# Nanobody design against a Pseudomonas ABM domain-containing protein

Target, an ABM domain-containing protein from Pseudomonas: MKTGAVNVIEVLAVSGQSQDLRAPIDRLLQTLGEVPGCLSYQAVRSLADADLWIITGYWESTAAMRAHFAHPALNDLERLLDCRAVKRVAASSFTASQV

Starting nanobody (VHH), numbered sequentially rather than by an antibody scheme: QVQLQESGGGLVQAGGSLRLSCAASERILSIRGVGWFRQGPGKEREFAAAIQILSGETYYADSVKGRFTISRDNDKNTVYLQMNSLKPDDTAVYYCAAVRKGVLDFEELVGNLDYWGQGTQVTVSS

Co-folded model of the target and the binder:
């Protein structure tokens, strides 16, 4: 399957609390990875900033990616992002170049 | 529960620029969309710009495309509206508004705005 779209969520943890996010993030990736049209949903930590998590979804299409922002599974992500261990969130979406 | 406070309004000469801020009291991370609306003298409130927080996607009214840019501050619970090349017709009270639920597109975003700020006056002189 060729990647048609990518979404990126940057999560900056409160200093010293980024490890508290690991288990909840891992559980969420399993749930989000099952959303229709999801090729992969992954999370990694920044090499330059130990408090920064990068959560990335890879999608078959822009339509599938957009639909998941209204999917009920995203409510659990929002609850995680609202917890006290999270300082800031930023988000971006990208589409593949058309040929 | 979400309180929104606009700032950055004022008087500016035509062709000038202003940046409006919309600060949320808390939990902007749970907000799925933020929009800017404006109401000019004797006119109905109209949409100007919006951003879907978790996708980063932006939407603009035709009247402001290319001149206005909506963005989010990486460091704060704040959404900005950068207004360039201002015209007298841009004179209005500008309101920010937010929705907490997931939305699929612009129509759902505009139709589901649950929280509104008090507004900030922008006046563009010729």
């Amino acid at each position: 399957m060729k990647t048609g779209a990518v979404n990126v969520i940057e999560v900056l943890a409160v200093s010293g609390q980024s490890q508290d996010l690991r288990a909840p993030i891992d559980r969420l990736l399993q749930t989000l990875g099952e959303v229709p049209g999801c090729l992969s949903y992954q999370a990694v930590r920044s090499l330059a900033d130990a408090d920064l998590w990068i959560i990335t979804g890879y999608w078959e299409s822009t339509a599938a990616m957009r639909a998941h922002f209204a999917h009920p599974a995203l409510n659990d992500l929002e609850r995680l992002l609202d917890c006290r261990a999270v300082k800031r969130v930023a988000a971006s979406s990208f589409t593949a170049s058309q040929v | 529960q979400v309180q929104l406070q606009e700032s950055g309004g004022g008087l500016v000469q035509a062709g000038g620029s202003l940046r409006l801020s919309c600060a949320a009291s808390e939990r902007i991370l749970s907000i799925r969309g933020v929009g800017w609306f404006r109401q000019g003298p004797g006119k109905e409130r109209e949409f100007a710009a919006a951003i879907q927080i978790l996708s980063g996607e932006t939407y603009y009214a035709d009247s402001v495309k290319g001149r206005f840019t909506i963005s989010r501050d990486n460091d704060k619970n704040t959404v900005y509206l950068q207004m360039n090349s201002l015209k007298p017709d841009d004179t209005a009270v500008y309101y920010c508004a937010a929705v907490r639920k997931g939305v699929l597109d612009f129509e759902e975003l505009v139709g589901n705005l649950d929280y509104w700020g008090q507004g900030t006056q922008v006046t563009v002189s010729s």

All structures and outcomes described here were computed from models of the interface, not measured.

## Round 1: Ser30Arg

Ser30Arg in CDR1 was predicted to be advantageous and became the parent, the design on which further swaps were made. Serine had only grazed target Glu78 and Asp82. Arginine formed salt bridges with both and packed against target Leu81, suggesting that a long, positive side chain suited this acidic helix face.

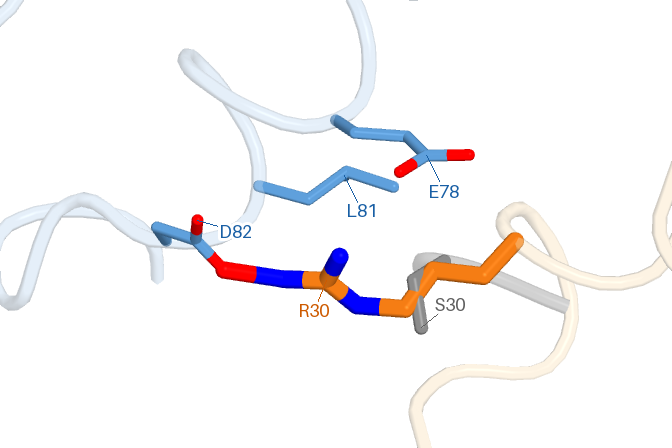
Ser30Arg, with the old side chain in gray, the new one in orange, and target Glu78, Leu81 and Asp82 in blue. These views use one predicted model apiece and draw its polar contacts as dashes; the text goes by what most predictions agree on, which may be fewer bonds.

## Round 2: Gly102Arg

Gly102Arg in CDR3 underperformed the parent in silico and was dropped. Where glycine had brushed target Phe69 and Ala70, arginine packed against Ala70 and hydrogen-bonded to target Asn75. However, binder Arg30 lost its salt bridge to target Glu78, which may have outweighed those gains.

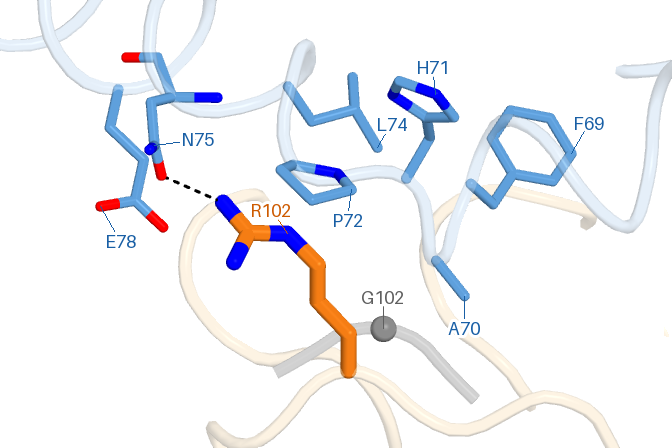
Gly102Arg near target Phe69, Ala70, Asn75 and Glu78.

## Round 3: Ser55Asn and Gly102Phe

Pairing Ser55Asn in CDR2 with Gly102Phe in CDR3 was predicted to be severely damaging, and the parent stayed. Both original residues had lain by target Phe69, so larger side chains may have crowded it. The variant could not be placed reliably on the target, leaving the cause uncertain.

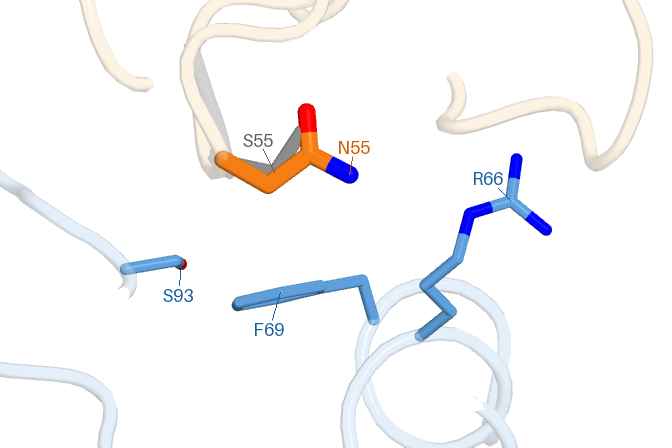
Ser55Asn with target Arg66, Phe69 and Ser93.

## Round 4: Leu29Thr, Leu54Phe, Ser55Thr and Glu57Asp

Leu29Thr in CDR1, with Leu54Phe, Ser55Thr and Glu57Asp in CDR2, was computed to be highly unfavorable and was discarded. In the parent, Leu29 had covered target strand residues Val89 to Ala91, Leu54 and Ser55 had met target Phe69, and Glu57 had paired with target Arg66. No trustworthy binding mode emerged, and no single swap could be blamed.

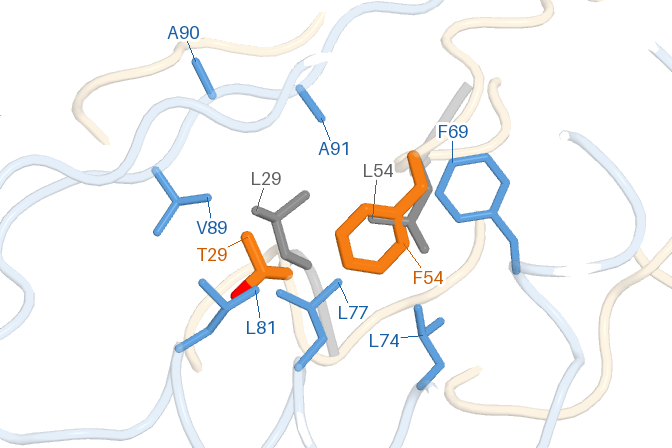
Leu54Phe and Leu29Thr with target Phe69, Leu77, Leu81 and Val89.

## Round 5: Leu104Ala

Leu104Ala in CDR3 outperformed the parent in silico and was carried forward. Leucine had rested against target Ala67 and Ala70, which alanine hardly reached, but binder Ser55 gained a backbone-to-backbone hydrogen bond with target Ser93. Trimming CDR3 may have let CDR2 settle against the target strand.

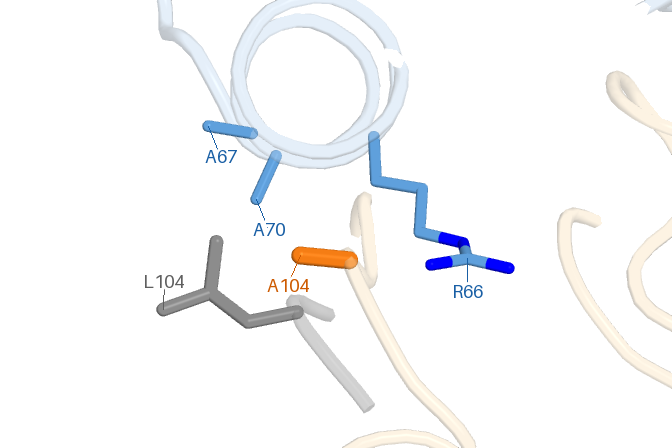
Leu104Ala beside target Arg66, Ala67 and Ala70.

## Round 6: Ile53Leu, Ser55Ala, Gly102Asp and Ala104Asp

Ile53Leu and Ser55Ala in CDR2, with Gly102Asp and Ala104Asp in CDR3, underperformed badly in silico and were not kept. Ala55 still met target Phe69 but lacked the backbone bond to target Ser93, and neither aspartate found a charged partner. Binder Arg30 also released target Glu78, while framework Asn74 left target Ala90.

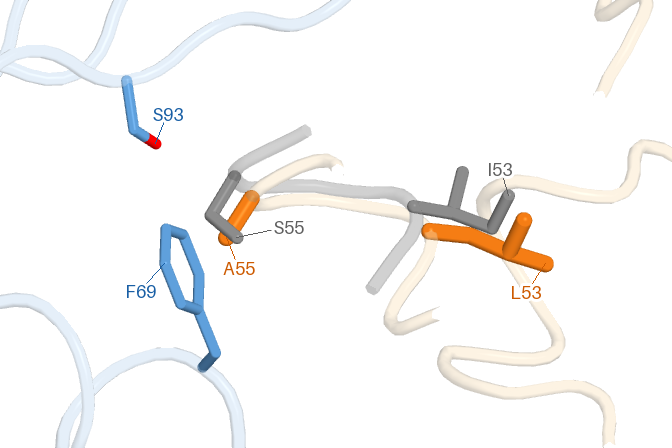
Ser55Ala and Ile53Leu with target Phe69 and Ser93.

## Round 7: Leu29Glu, Arg30Pro, Arg32Lys and Ala104Lys

Leu29Glu, Arg30Pro and Arg32Lys in CDR1, plus Ala104Lys in CDR3, were predicted to be tolerated without benefit, so the parent stood. Glu29 made no lasting contact, and Pro30 traded salt bridges for packing along the target helix. Lys32 kept a bridge to target Glu78, and Lys104 leaned on target Arg66. The binder shifted, and new packing of its Leu54 against target Ile9, Leu74 and Glu78 may have offset the losses.

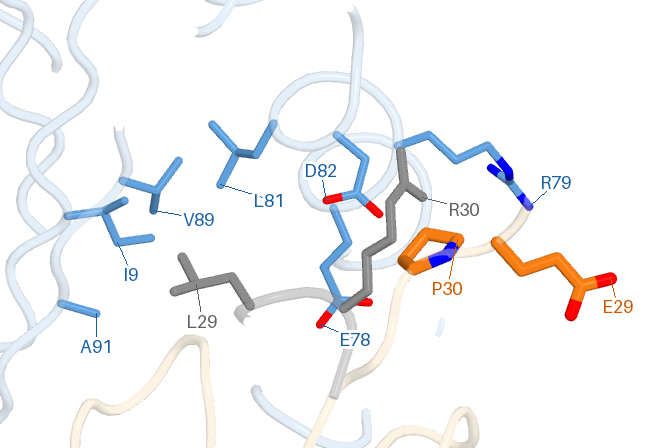
Arg30Pro and Leu29Glu with target Glu78, Arg79, Asp82 and Val89.

## Round 8: Arg100Lys

Arg100Lys in CDR3 was computed to be neutral and was not adopted. Arginine had formed a salt bridge with target Glu78, whereas lysine held no stable contact. That bridge may have been dispensable because binder Arg30 and Arg32 engaged the same glutamate.

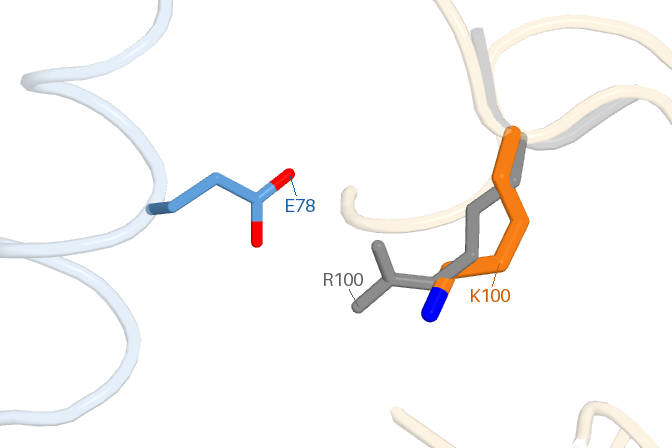
Arg100Lys with target Glu78.

## Round 9: Ile28Leu, Arg32Trp, Gln52Arg and Phe106Leu

Spanning all three CDRs, Ile28Leu, Arg32Trp, Gln52Arg and Phe106Leu were predicted to be very damaging and were rejected. Trp32 exchanged a salt bridge with target Glu78 for packing against target Leu74, and Arg52 pressed on target Phe69, which glutamine had only skimmed. Binder positions 28 and 106 had no steady contacts, making the added bulk at 32 and 52 a likelier, though unproven, cause.

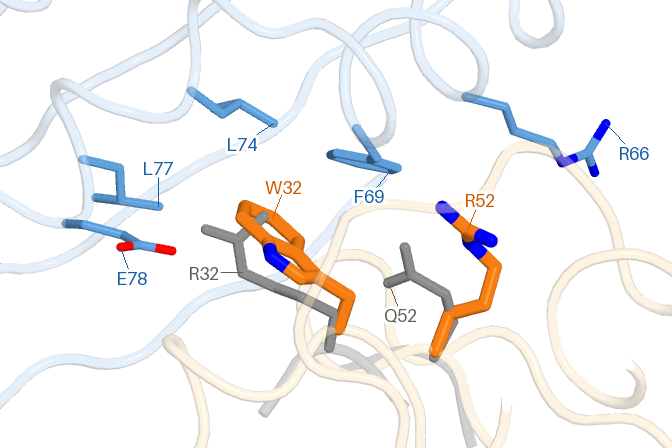
Arg32Trp and Gln52Arg with target Phe69, Leu74 and Glu78.

## Round 10: Ile28Leu and Ile53Gly

Ile28Leu in CDR1 and Ile53Gly in CDR2 were together computed to be favorable, and both entered the parent. Position 28 remained off the interface and position 53 only brushed target Ala91, but binder Ser55 gained a further backbone hydrogen bond to target Ser93. Glycine may have relaxed the loop, although its effect was not isolated.

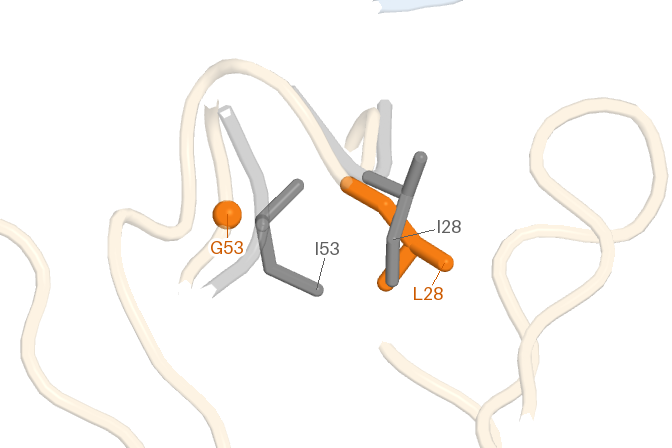
Ile53Gly and Ile28Leu, with no target residue near enough to draw.

## Round 11: Leu29Phe

Leu29Phe in CDR1 underperformed in silico, so leucine stayed. The ring kept contact with target Val89 but left Ala90 and Ala91 for Glu78, Leu81 and Asp82 on the target helix. It apparently competed there with binder Arg30, which lost its hold on Glu78 and Leu81.

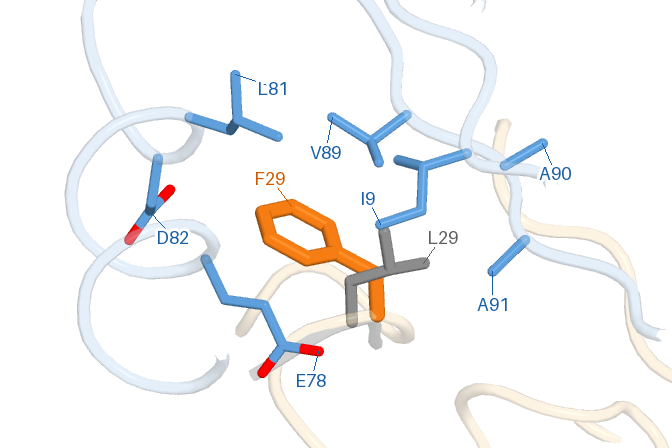
Leu29Phe among target Glu78, Leu81, Asp82 and Val89 to Ala91.

## Round 12: Glu107Asp

The CDR3 swap Glu107Asp was predicted to be tolerated, with no gain to displace the parent. Neither acid touched the target consistently. Binder Arg32 lost its salt bridge to target Glu78, again suggesting some redundancy around that residue.

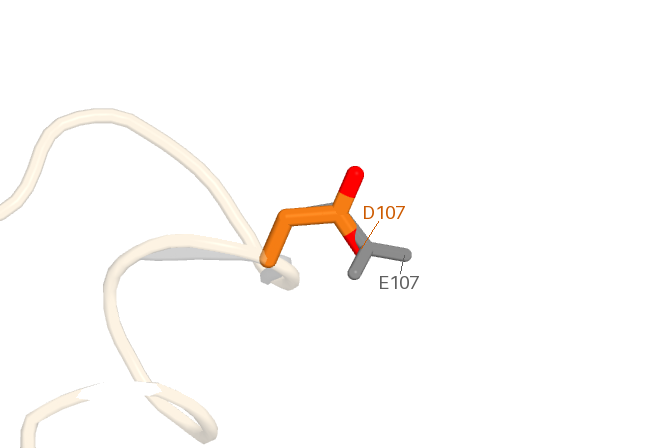
Glu107Asp, with no target residue close enough to show.

## Round 13: Leu29Tyr

Leu29Tyr was computed to be strongly unfavorable and was set aside. Like phenylalanine, tyrosine left target Ala90 and Ala91 for the helix, where it hydrogen-bonded to Asp82 and the Leu81 backbone. Those bonds seemingly came at its neighbors' expense: binder Arg30 lost its links to target Glu78 and the Leu81 backbone, and binder Arg27 its bond to the target Val86 backbone.

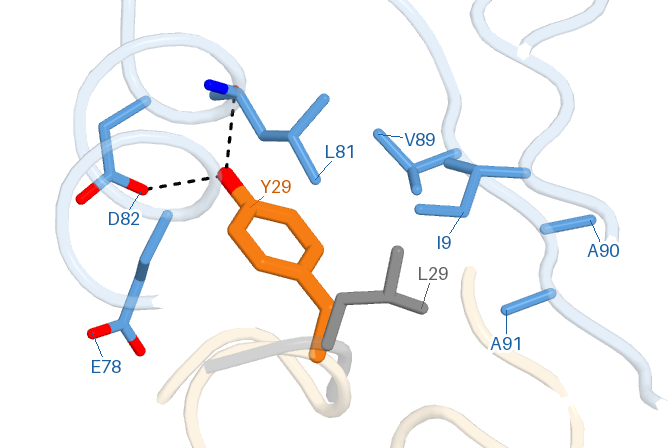
Leu29Tyr among target Glu78, Leu81, Asp82 and Val89 to Ala91.

## Round 14: Arg27Lys, Arg32Gly, Gly53Arg and Leu54Phe

Arg27Lys and Arg32Gly in CDR1, with Gly53Arg and Leu54Phe in CDR2, greatly underperformed in silico and were dropped. Lys27 bonded to the target backbone at Leu81 instead of Val86, Gly32 gave up the bridge to target Glu78, and Arg53 made only glancing contacts. Phe54 additionally reached target Leu74, but binder Ser55 lost a hydrogen bond to target Ser93. Any of these changes could have contributed.

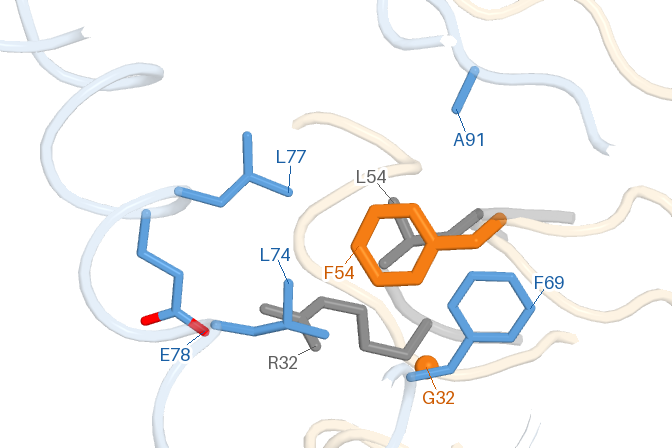
Leu54Phe and Arg32Gly with target Phe69, Leu74, Leu77 and Glu78.

## Round 15: Arg30Gly and Leu54Ile

Arg30Gly in CDR1 with Leu54Ile in CDR2 was predicted to be heavily damaging, and the parent remained. Glycine removed the salt bridges to target Glu78 and Asp82, while Ile54 kept target Phe69 but exchanged Leu77 for Ile9 and Glu78. Binder Leu29 also slid off target Ala90 and Ala91. Losing the arginine plausibly mattered, but the swaps were not separated.

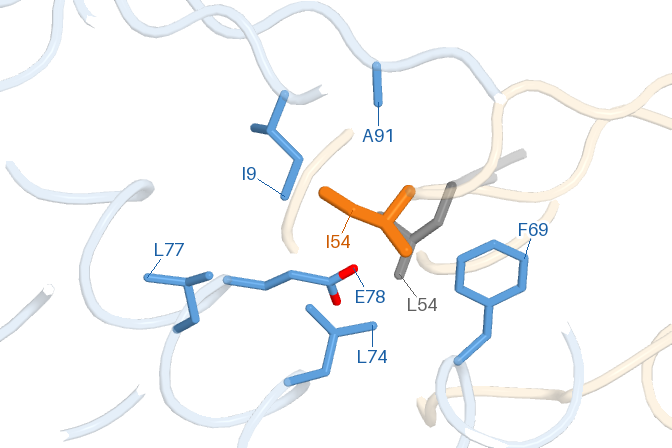
Leu54Ile with target Ile9, Phe69, Leu77 and Glu78.

## Round 16: Gly102Ser

Gly102Ser in CDR3 was computed to be very unfavorable and was not retained. Serine packed against target Ala70, which glycine had barely reached, and the contacts did not explain the penalty. Since every variant replacing Gly102 fared poorly, the loop may need a backbone shape that glycine adopts most easily.

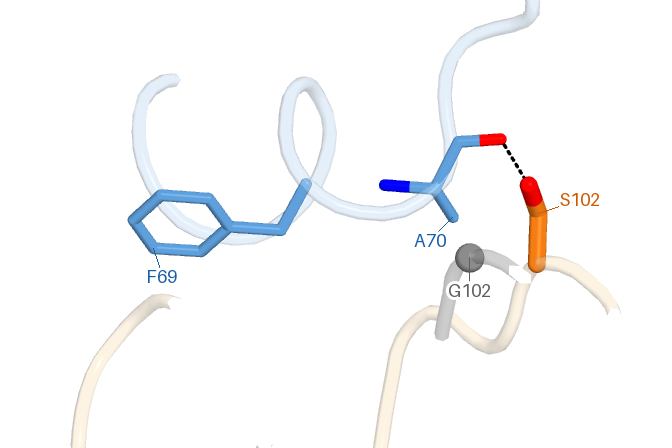
Gly102Ser beside target Phe69 and Ala70.

## Round 17: Arg32Trp and Ser55Arg

Combining Arg32Trp in CDR1 with Ser55Arg in CDR2 underperformed by a wide margin in silico, leaving the parent in place. Arg32 had paired with target Glu78, and Ser55 had fitted against target Phe69 and Ser93. Arginine may have been too large for the latter site, but no dependable model of the complex was obtained.

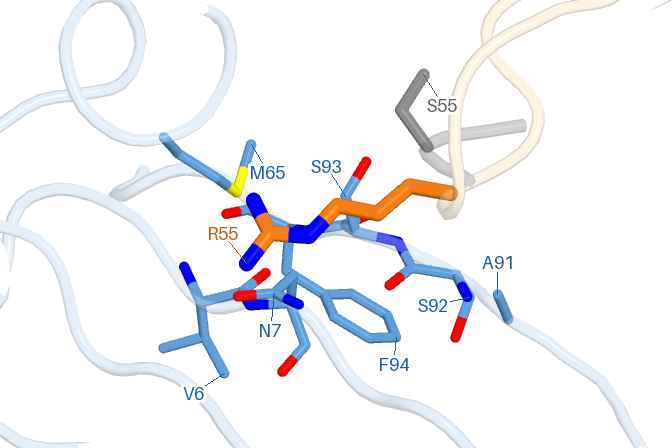
Ser55Arg, overlaid on the parent's pose, with target Val6, Asn7, Met65 and Ser93.

## Round 18: Leu54Ala

Leu54Ala in CDR2 was predicted to be sharply damaging, so leucine was retained. Alanine still touched target Phe69 but fell short of target Leu77, and binder Leu29 lost target Ala90 and Ala91 while gaining Leu81. Leu54 therefore appeared to be a hydrophobic anchor that also helped position CDR1.

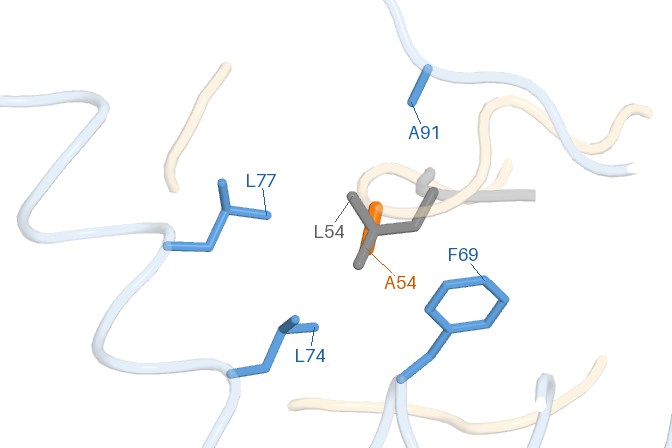
Leu54Ala with target Phe69, Leu74, Leu77 and Ala91.

## Round 19: Leu29Met, Gln52Leu, Val99Thr and Phe106Leu

Leu29Met in CDR1, Gln52Leu in CDR2, and Val99Thr and Phe106Leu in CDR3 jointly outperformed the parent in silico and were kept. The flexible methionine held target Val89, Ala90 and Ala91 while also reaching Leu81. The other new residues made no persistent contact, and binder Arg32 moved from target Glu78 to the Phe69 backbone. Met29 offered the most visible explanation, but it was never tried alone.

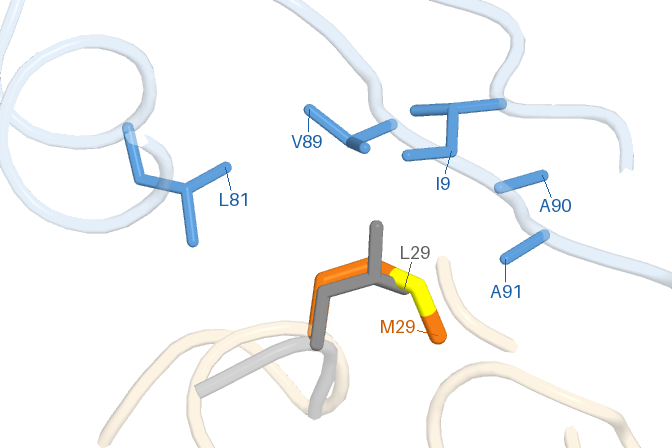
Leu29Met with target Ile9, Leu81 and Val89 to Ala91.

## The combined swaps

The best design came from round 19 and far outperformed the starting nanobody in silico, with a confidently predicted interface. It carried Ile28Leu, Leu29Met, Ser30Arg, Gln52Leu, Ile53Gly, Val99Thr, Leu104Ala and Phe106Leu.

Final sequence: QVQLQESGGGLVQAGGSLRLSCAASERLMRIRGVGWFRQGPGKEREFAAAILGLSGETYYADSVKGRFTISRDNDKNTVYLQMNSLKPDDTAVYYCAATRKGVADLEELVGNLDYWGQGTQVTVSS

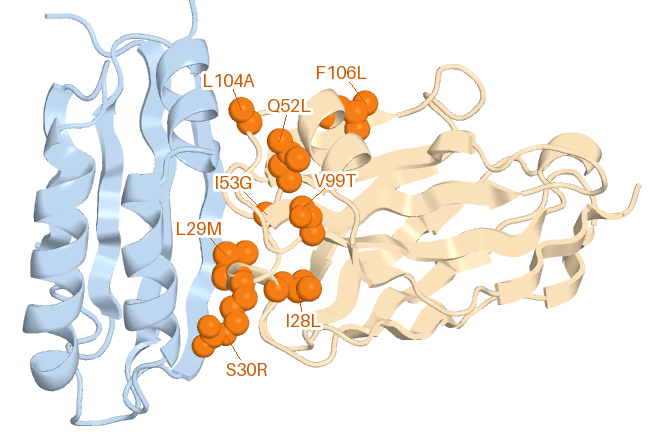
The final complex, with the target in pale blue, the binder in pale orange and side chains that differ from the start as orange spheres.

## What the predictions favored

The predictions favored aliphatic side chains on the target's hydrophobic surfaces: leucine at binder position 54 against target Phe69 and Leu77, and methionine or leucine at 29 along target Val89 to Ala91. They also favored arginine at 30, facing target Glu78 and Asp82. In the final model, binder Glu57, Asp75 and Arg100 added salt bridges to target Arg66, Arg88 and Glu78 respectively, although the last had appeared dispensable earlier. Binder Arg27, Arg32 and Arg72 hydrogen-bonded to the target backbone.

Small binder residues were preferred nearby: serine at 55, bonded through the backbone to target Ser93, glycine at 102, alanine at 104 and possibly glycine at 53.

The clearest things to avoid were aromatic rings at binder position 29, shortening Leu54 to alanine and replacing Gly102. Tryptophan at 32, glycine at 30 and replacements for Ser55 were also disfavored, though only ever tried alongside other swaps. New contacts seldom paid off in the models when they pulled Arg30 off the acidic helix or drew position 29 away from the target strand.